The target is a methylated-DNA--[protein]-cysteine S-methyltransferase, or possibly one domain of it, from an unclassified Candidatus Micrarchaeota archaeon.

Target sequence: MAGEFEENVFSACAQIERGRVSTYMDIAKAIGRPGAARAVGNVLNKNRKKSVPCHRVVRSEGRVGGFAKGGRERQRMLGKEGIETRKGRIVDFGGRFRRLRCIFK

Starting antibody Fv: VH: EVQLVQSGAEVKKPGESLKISCKGSGYEFTSRFIGWVRQMPGKGLEWMGIIFLLDSKTRYSPSFQGQVTISADKSISTAYLQWSSLKASDTAMYYCAREAPYREDVASDIWGQGTMVTVSS VL: DIQMTQSPSTLSASVGDRVTITCRASQSISDDVAWYQQRPGKAPKLLIYKASTLQSGVPSRFSGSGSGTEFTLTISSLQPDDFATYYCQHASPDTPPYTFGQGTKVEIK

Here is the predicted structure of the unmutated complex.
């Protein structure tokens, strides 16, 4: 059901602590849908819940997006958590990235 | 500082209900799991179950499935352990403990002080 | 369910002794083992996770090793505060319940 997928994406995303990041692919893996990274991105782009830290979900290799309006806001929000970005990429991505546990069914 | 503070000791009779609490502070409560652990007098640690606070989804040890209810109120950063009808064999110390959500760090790194529950006629 | 079997159940030792406690999993759990110390009347305290990673603030005399099904906790030189009960726990994230070993009580000789 579409609502269940969305809820699972939000639950996985909420596991990401301040100062850490994960990727759309890792969220998809954590919800048992490893092929669904694009759908994860679509769900997170629609998010309006403050308790779901969508800004902590980035693309592969720590890419946060470019000059687009959403990209600048994401970089600002990450900066408030001490996560530095340069040229649309997370500085020290390896130190910031964490693999998530699978969410409960 | 990061803390889990549990509700106080309870003395109950068989058949009574009980709900004990575990309140977290000093971290983003909804970004972590809370597990419950039983220790019967003079015995070892027994893992009872776990909850993720944001979605309230739970997993139980088979030994405790249907025997207790684990729940949470994320608005007050609190997890609960609840019995609908206590038995004398429920007499034990009960701990709550925090677990990290990451595959690299799975362990209970912060523990509550424990809640002693005594059930006697 | 994955069972964790500790040995010994009890050991007597003196300050300064090297102490080794073992834990065996009923099936392979890679390095997903945690070790806890419980002093009398106190909550458990995390010592080691992922089999060999020392928790912040834990003295370096504690160490862990192992992978697969066999794991050890070593105290290189026992101190007065180390007389306690020690528990291993399987922590393989996709395979609850996260069971504890039965415990090893380290007593003063």
């Amino acid at each position: 059901m579409a609502g269940e997928f969305e809820e699972n994406v939000f639950s996985a995303c909420a596991q990401i602590e301040r100062g850490r990041v994960s990727t759309y692919m890792d969220i998809a893996k954590a919800i048992g849908r490893p092929g669904a990274a694009r759908a994860v991105g679509n769900v997170l782009n629609k998010n309006r819940k403050k308790s779901v830290p969508c800004h902590r979900v980035v693309r592969s290799e720590g890419r946060v997006g470019g000059f687009a309006k959403g990209g600048r806001e994401r970089q600002r929000m990450l900066g408030k958590e001490g996560i530095e970005t340069r040229k649309g990429r997370i500085v020290d991505f390896g130190g910031r990235f964490r693999r998530l546990r699978c969410i409960f069914k | 500082e990061v803390q889990l503070v549990q509700s106080g000791a309870e003395v109950k009779k068989p058949g009574e209900s009980l709900k004990i609490s575990c309140k977290g502070s000093g971290y983003e409560f909804t970004s972590r799991f809370i597990g419950w652990v039983r220790q019967m007098p003079g015995k070892g640690l027994e893992w009872m179950g776990i909850i993720f606070l944001l979605d309230s989804k739970t997993r139980y040890s088979p030994s405790f499935q249907g025997q207790v209810t684990i729940s949470a109120d994320k608005s007050i950063s609190t997890a609960y352990l609840q019995w609908s009808s206590l038995k004398a064999s429920d007499t034990a110390m009960y701990y709550c403990a925090r677990e990290a959500p990451y595959r690299e760090d799975v362990a209970s790194d912060i523990w509550g002080q424990g809640t002693m529950v005594t059930v006697s006629s | 369910d994955i069972q964790m079997t500790q040995s010994p159940s009890t050991l007597s030792a003196s300050v300064g002794d090297r102490v080794t406690i073992t834990c065996r999993a009923s099936q392979s759990i890679s390095d997903d083992v945690a070790w806890y110390q419980q002093r009398p009347g106190k909550a458990p305290k995390l010592l080691i996770y992922k089999a060999s990673t020392l928790q912040s603030g834990v003295p370096s005399r504690f160490s862990g090793s192992g992978s697969g099904t066999e794991f050890t906790l070593t105290i290189s030189s026992l101190q007065p505060d180390d007389f306690a009960t020690y528990y291993c726990q399987h922590a393989s994230p996709d395979t609850p319940p996260y069971t504890f070993g039965q415990g090893t009580k380290v007593e003063i000789k």

The site combines a helix (N8 to Q15), the loop after it (E17), a loop bearing S51 and V52, and the C-terminal stretch from F97 to K105. It offers both charged and hydrophobic side chains.

H: and L: mark the antibody's heavy and light chains, each numbered sequentially; target residues have no prefix. All structures here are modelled, so every effect on binding is a prediction, not a measurement. Each step modifies the parent, the best design up to that point.

## Step 1: Two acidic residues

What follows from D to G at position H:55 and E to D at H:104?

Prediction: Modelled binding is about unchanged, and the parent stays. H:55 gives up its hydrogen bond to S11, and the shorter H:D104 loses the salt bridge to R99, while H:F33 picks up I103. Neither lost bond appears essential.

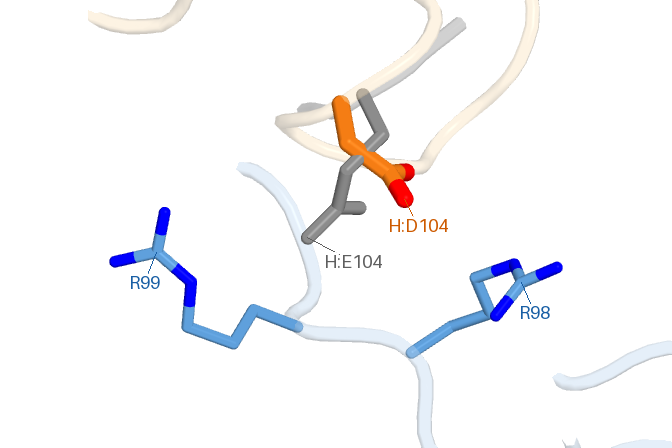
E to D at H:104 near R98 and R99, with the old side chain gray, the new one orange and target residues blue. Each close-up shows one of several predicted models, with close polar atoms joined by dashes; some don't hold up in repeat predictions, and the text doesn't count them.

## Step 2: An isomer and a hydroxyl

How do I to L at position H:50 and Y to F at H:102 fare?

Prediction: The pair is computed to be unfavorable, with no reliable pose. In the parent, H:I50 rests against F104, and H:Y102 hydrogen-bonds to the side chain and backbone of E17. Phenylalanine lacks the hydroxyl, a plausible but unisolated cause.

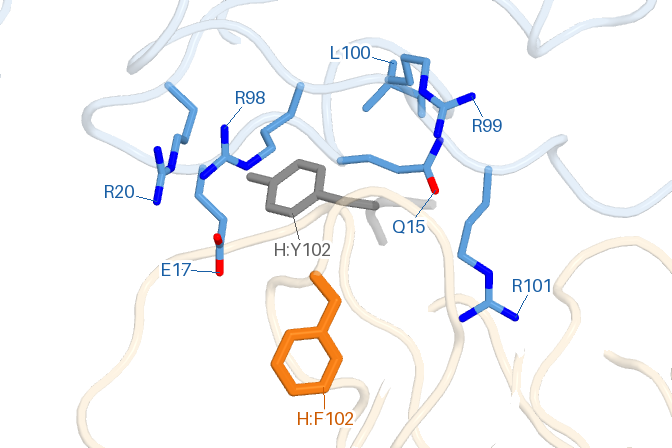
Y to F at H:102 near E17, R98 and L100, overlaid on the parent's pose.

## Step 3: Mostly CDR-H3

What about K to L at position H:57, P to A at H:101, Y to R at H:102 and R to S at H:103?

Prediction: A large predicted loss, and the placement is uncertain. The parent's H:K57 hydrogen-bonds to N8, while H:P101 and H:R103 pair backbone to backbone with R101 and R99. Changing three consecutive loop residues may disturb that pairing.

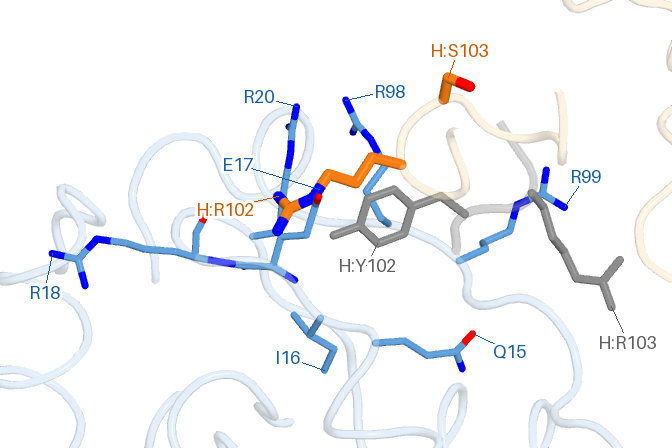
Y to R at H:102 and R to S at H:103 near E17, R98 and R99, overlaid on the parent's pose.

## Step 4: Two phenylalanines

What happens with F to S at position H:33 and F to Y at H:52?

Prediction: The modelled interaction gets much weaker, without a dependable pose. H:F33 ordinarily lies against Q15, R101 and F104, and H:F52 against A14 and Q15. Serine probably cannot fill the ring's space, though tyrosine may contribute too.

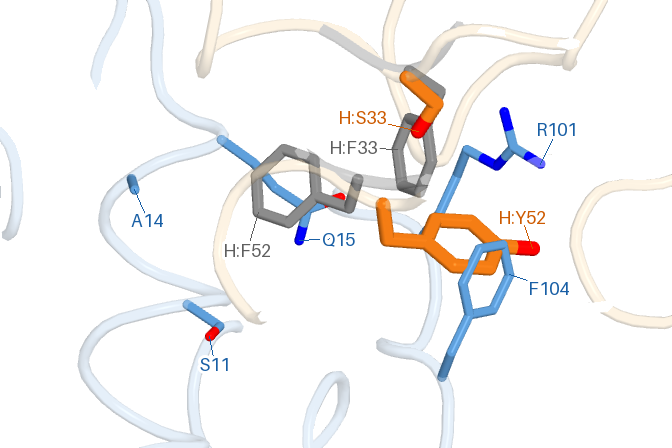
F to S at H:33 and F to Y at H:52 near Q15 and F104, overlaid on the parent's pose.

## Step 5: Moving aromatic rings

What comes of F to Q at position H:33, F to L at H:52, A to Y at H:100 and P to F at L:93?

Prediction: This is computed to be strongly unfavorable, and no pose is trustworthy. Both rings beside Q15 disappear. H:A100 and L:P93, which meet R101 in the parent, become bulky and might crowd it.

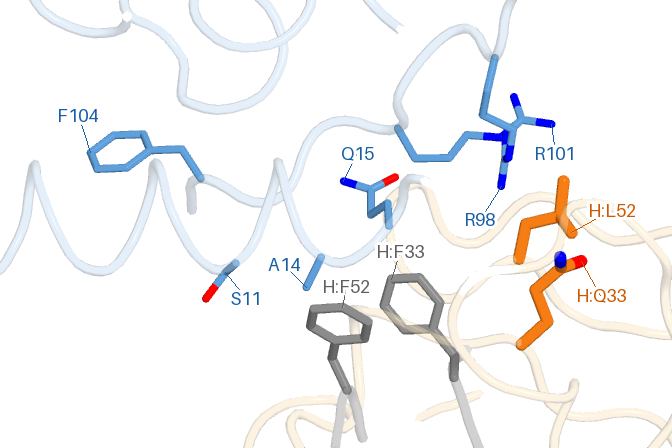
F to Q at H:33 and F to L at H:52 near A14, Q15 and F104.

## Step 6: CDR-H2 and CDR-L3

How does the design respond to L to F at position H:54 and P to L at L:96?

Prediction: A predicted gain, and both replacements enter the parent. H:L54 touches only A14, whereas the larger ring also reaches F10, S11, S51 and V52. L:96, previously without steady contact, now meets I103. Added hydrophobic packing at either place could explain the result.

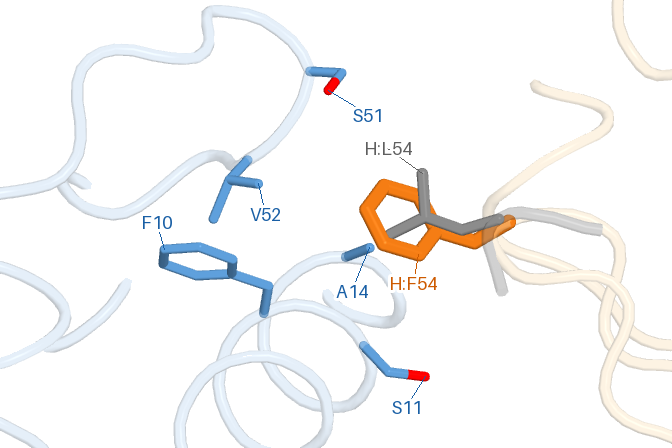
L to F at H:54 among F10, S11, A14, S51 and V52.

## Step 7: Within CDR-H3

What is the effect of P to R at position H:101 and V to A at H:106?

Prediction: The modelled interaction gets stronger, and this pair is carried forward. H:R101 trades proline's backbone bond with target R101 for a hydrogen bond to the Q15 backbone and a salt bridge to E17, which H:R32 relinquishes. H:A106 largely withdraws from R101, and H:F54 leaves F10 and V52. A long cation plausibly suits the acidic E17.

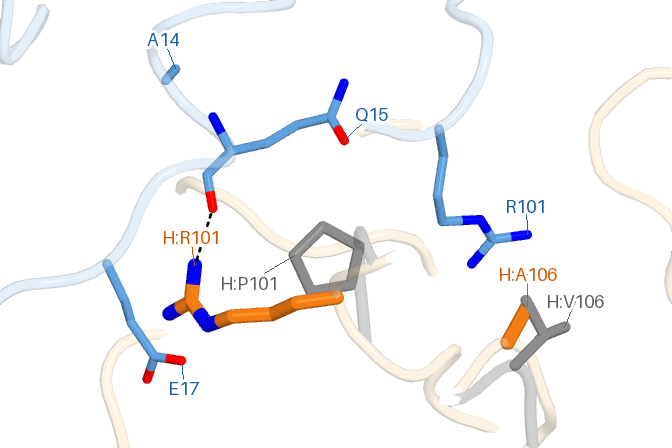
P to R at H:101 and V to A at H:106 near Q15, E17 and R101.

## Step 8: Light-chain tyrosines

Where do D to Y at position L:32 and Y to L at L:98 lead?

Prediction: To a large predicted loss. L:Y32 gains a hydrogen bond to R99, but leucine cannot keep the one from L:Y98 to R101. H:Y102 also loses its bond to the E17 side chain. Removing a polar partner of R101 may be the main cost.

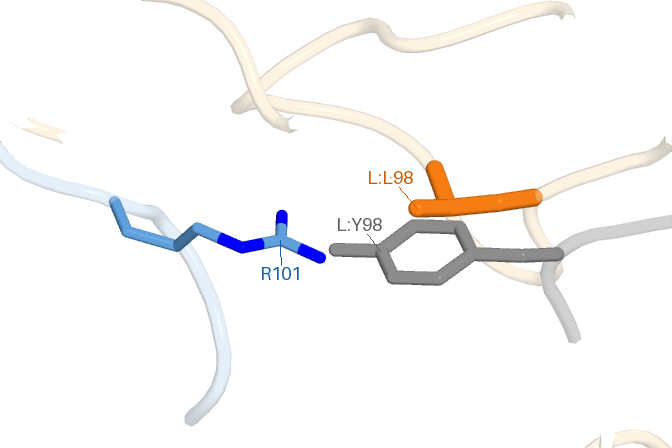
Y to L at L:98 beside R101.

## Step 9: Across the heavy-chain loops

What if we make F to L at position H:33, I to F at H:50, R to P at H:101 and A to V at H:106?

Prediction: The set is computed to be unfavorable. It reverses step 7, removing the H:R101 salt bridge to E17. H:L33 only grazes R101 and I103, and H:F50 contacts I103 in place of F104, so poorer packing may add to the cost.

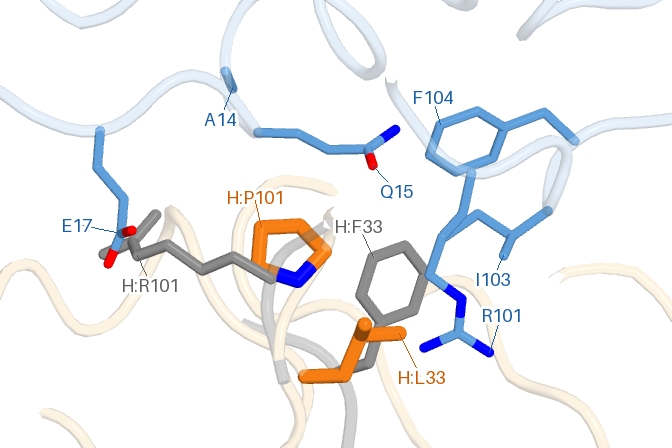
R to P at H:101 and F to L at H:33 near Q15, E17, R101 and F104.

## Step 10: CDR-H2 and CDR-H3

How about D to Y at position H:55, T to M at H:58, Y to Q at H:102 and R to D at H:103?

Prediction: Modelled binding weakens sharply, leaving the pose in doubt. In the parent, H:D55 bonds to S11 and H:T58 skims F104. H:Y102 and H:R103 both lie against L100, and the shorter replacements probably cover it poorly.

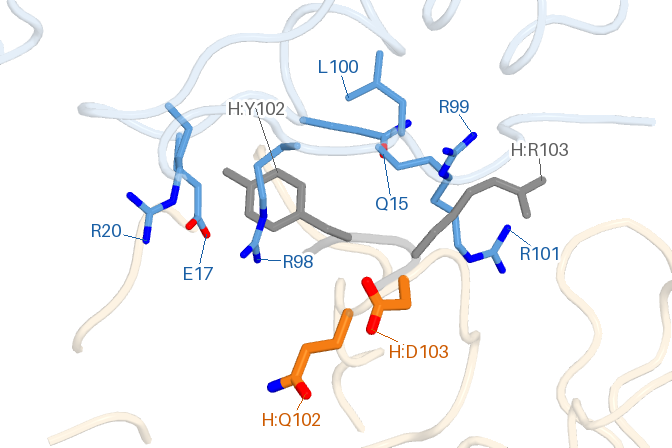
Y to Q at H:102 and R to D at H:103 near E17, R99 and L100, overlaid on the parent's pose.

## Step 11: Four charged positions

What results from D to M at position H:55, R to F at H:59, E to A at H:99 and K to R at L:50?

Prediction: The combination is computed to be very unfavorable. H:M55 swaps its S11 hydrogen bond for packing on S11, I103 and F104. H:59 moves from F104 to K105, and L:50 leaves the like-charged R99. H:A99 loses the R101 salt bridge, and H:F33 loses F104. The new nonpolar contacts apparently do not compensate.

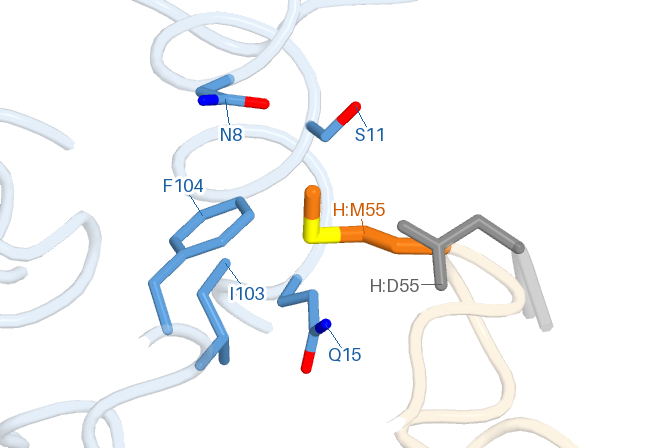
D to M at H:55 near S11, I103 and F104, with the parent overlaid on the new pose.

## Step 12: Mostly CDR-H2

What do F to H at position H:52, F to Y at H:54, D to G at H:55 and Q to E at L:55 bring?

Prediction: A large predicted loss. H:H52 keeps S11 but leaves Q15 and F104, while H:Y54 adds F10 and V52. H:G55 drops the S11 bond, and L:55 still has no steady contact. H:R101 also loses its Q15 bond. Glycine was tolerated in step 1, and the contacts single out no cause.

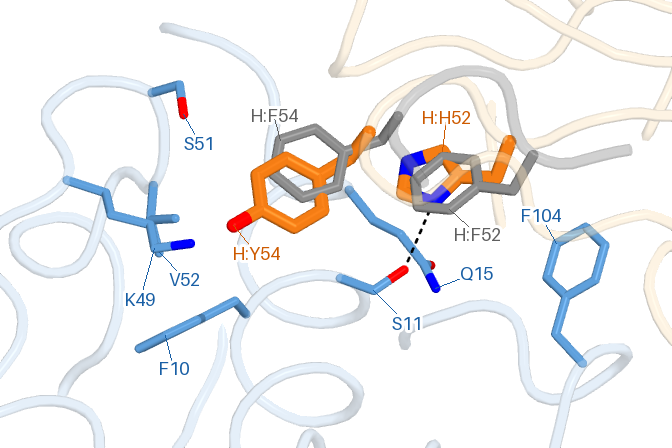
F to Y at H:54 and F to H at H:52 near F10, S11, V52 and F104.

## Step 13: Adding negative charge

How do K to D at position H:57 and A to E at H:100 turn out?

Prediction: The modelled interaction gets far weaker, with no convincing pose. Aspartate is probably too short to reach N8 and cover F104 as H:K57 does. Glutamate adds bulk and charge where H:A100 hydrogen-bonds to R101 through the main chain.

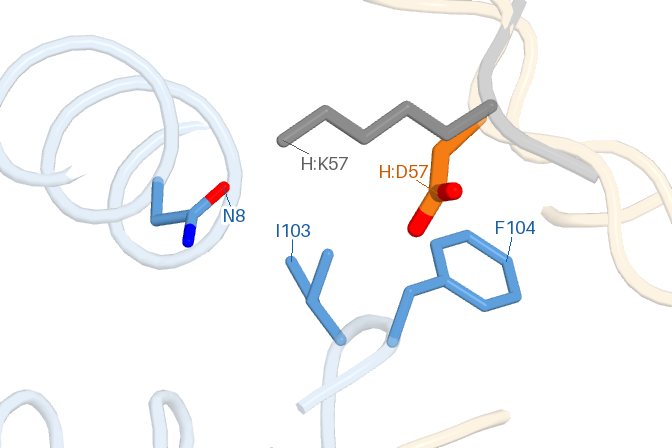
K to D at H:57 near N8 and F104, overlaid on the parent's pose.

## Step 14: Rearranging rings and charges

What follows F to L at position H:54, Y to K at H:102, R to Y at H:103 and K to E at L:50?

Prediction: A steep predicted loss, and the pose is unresolved. L:E50 could in principle attract R99, but H:54 loses the ring lying on S11 and A14, and the residues that fit along E17, R99 and L100 are both replaced.

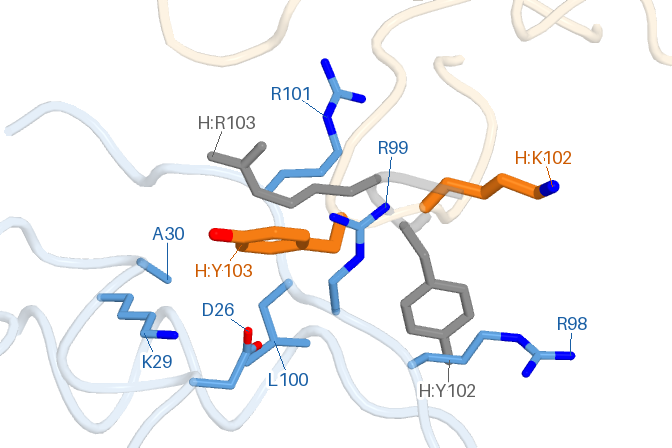
Y to K at H:102 and R to Y at H:103 near R98, R99 and L100, overlaid on the parent's pose.

## Step 15: Neighbors in CDR-H3

What happens after A to E at position H:100 and R to T at H:101?

Prediction: The pair is computed to be unfavorable. H:E100 sits near the like-charged E17, and H:T101 loses hold of Q15 and E17. Although H:R32 bridges to E17 again, H:Y102 loses its bonds there. Repulsion and the missing arginine are both plausible causes.

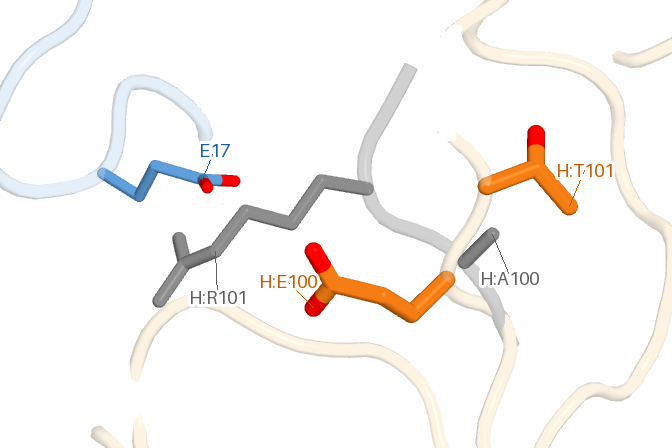
A to E at H:100 and R to T at H:101 near E17, with the parent overlaid on the new pose.

## Step 16: Aliphatic side chains

How do F to L at position H:52 and F to V at H:54 compare with the parent?

Prediction: Modelled binding becomes much weaker. H:L52 retains S11, Q15 and F104, but H:V54 leaves S11 and scarcely reaches A14. Valine seems too small to cover the helix, though leucine may also fit less snugly than a ring.

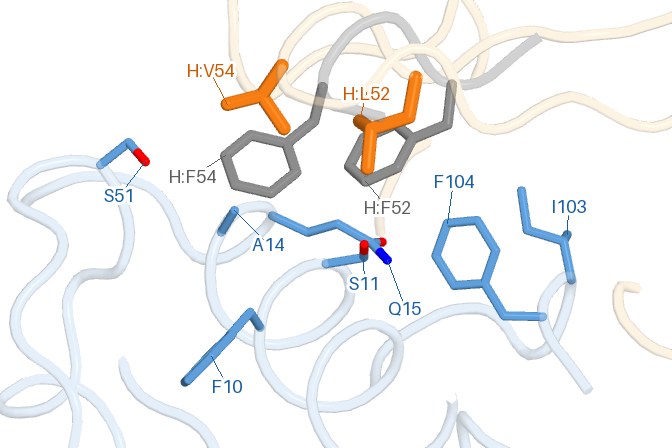
F to L at H:52 and F to V at H:54 near S11, A14, Q15 and F104.

## Step 17: Both chains

What comes of E to D at position H:28, F to H at H:52, D to Y at L:32 and S to N at L:92?

Prediction: A predicted gain, and all four are kept. H:H52 holds S11 and F104 but releases Q15. L:Y32 only brushes R99, and H:28 and L:92 still lack steady contacts. H:F54 regains F10, H:K57 reaches K105 and H:R101 lies against Q15, while H:E99 loses its R101 salt bridge. These shifts do not clearly explain the gain, but H:H52 and L:Y32 are evidently tolerable in this combination, despite steps 8 and 12.

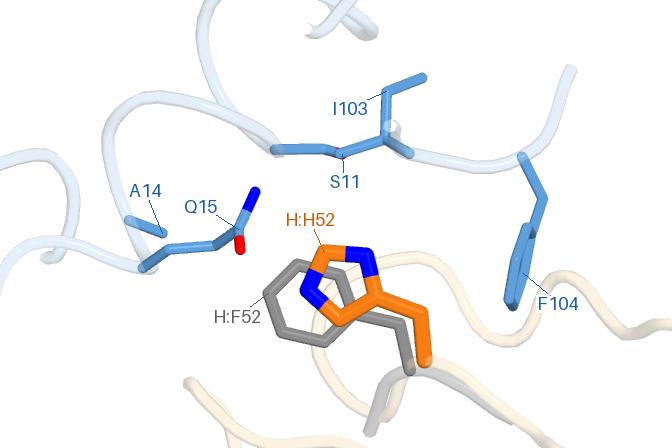
F to H at H:52 near S11, Q15 and F104.

## What the predictions favor

The best design carries the replacements from steps 6, 7 and 17. It is predicted to bind far better than the start, with a confidently modelled interface.

Final design: VH: EVQLVQSGAEVKKPGESLKISCKGSGYDFTSRFIGWVRQMPGKGLEWMGIIHLFDSKTRYSPSFQGQVTISADKSISTAYLQWSSLKASDTAMYYCAREARYREDAASDIWGQGTMVTVSS VL: DIQMTQSPSTLSASVGDRVTITCRASQSISDYVAWYQQRPGKAPKLLIYKASTLQSGVPSRFSGSGSGTEFTLTISSLQPDDFATYYCQHANPDTLPYTFGQGTKVEIK

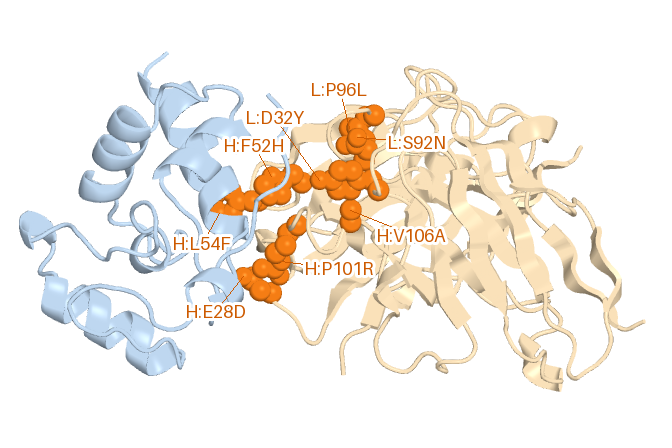
The final complex, with the target pale blue, the binder pale orange and side chains that differ from the start as orange spheres.

The predictions favor hydrophobic and aromatic cover for the helix and F104: H:F54 over F10, S11 and A14, H:F33 against Q15 and F104, and a ring at H:52. H:I50, H:K57 and H:R59 also surround F104.

Along the target's loops, they favor a long cation at H:101 near Q15 and E17, tyrosine at H:102 bonding to E17, and H:R103 running beside R99 and L100. Target R101 is met by the CDR-H3 backbone and by L:Y98, so a small H:100 and a hydrogen-bonding L:98 appear suitable. Individual salt bridges from H:E99 and H:E104 seem dispensable.

The models argue against shrinking H:33 or H:54, placing an acid at H:100 near E17, shortening H:K57, or replacing H:Y102 and H:R103. Because every replacement came with others, these preferences remain inferences.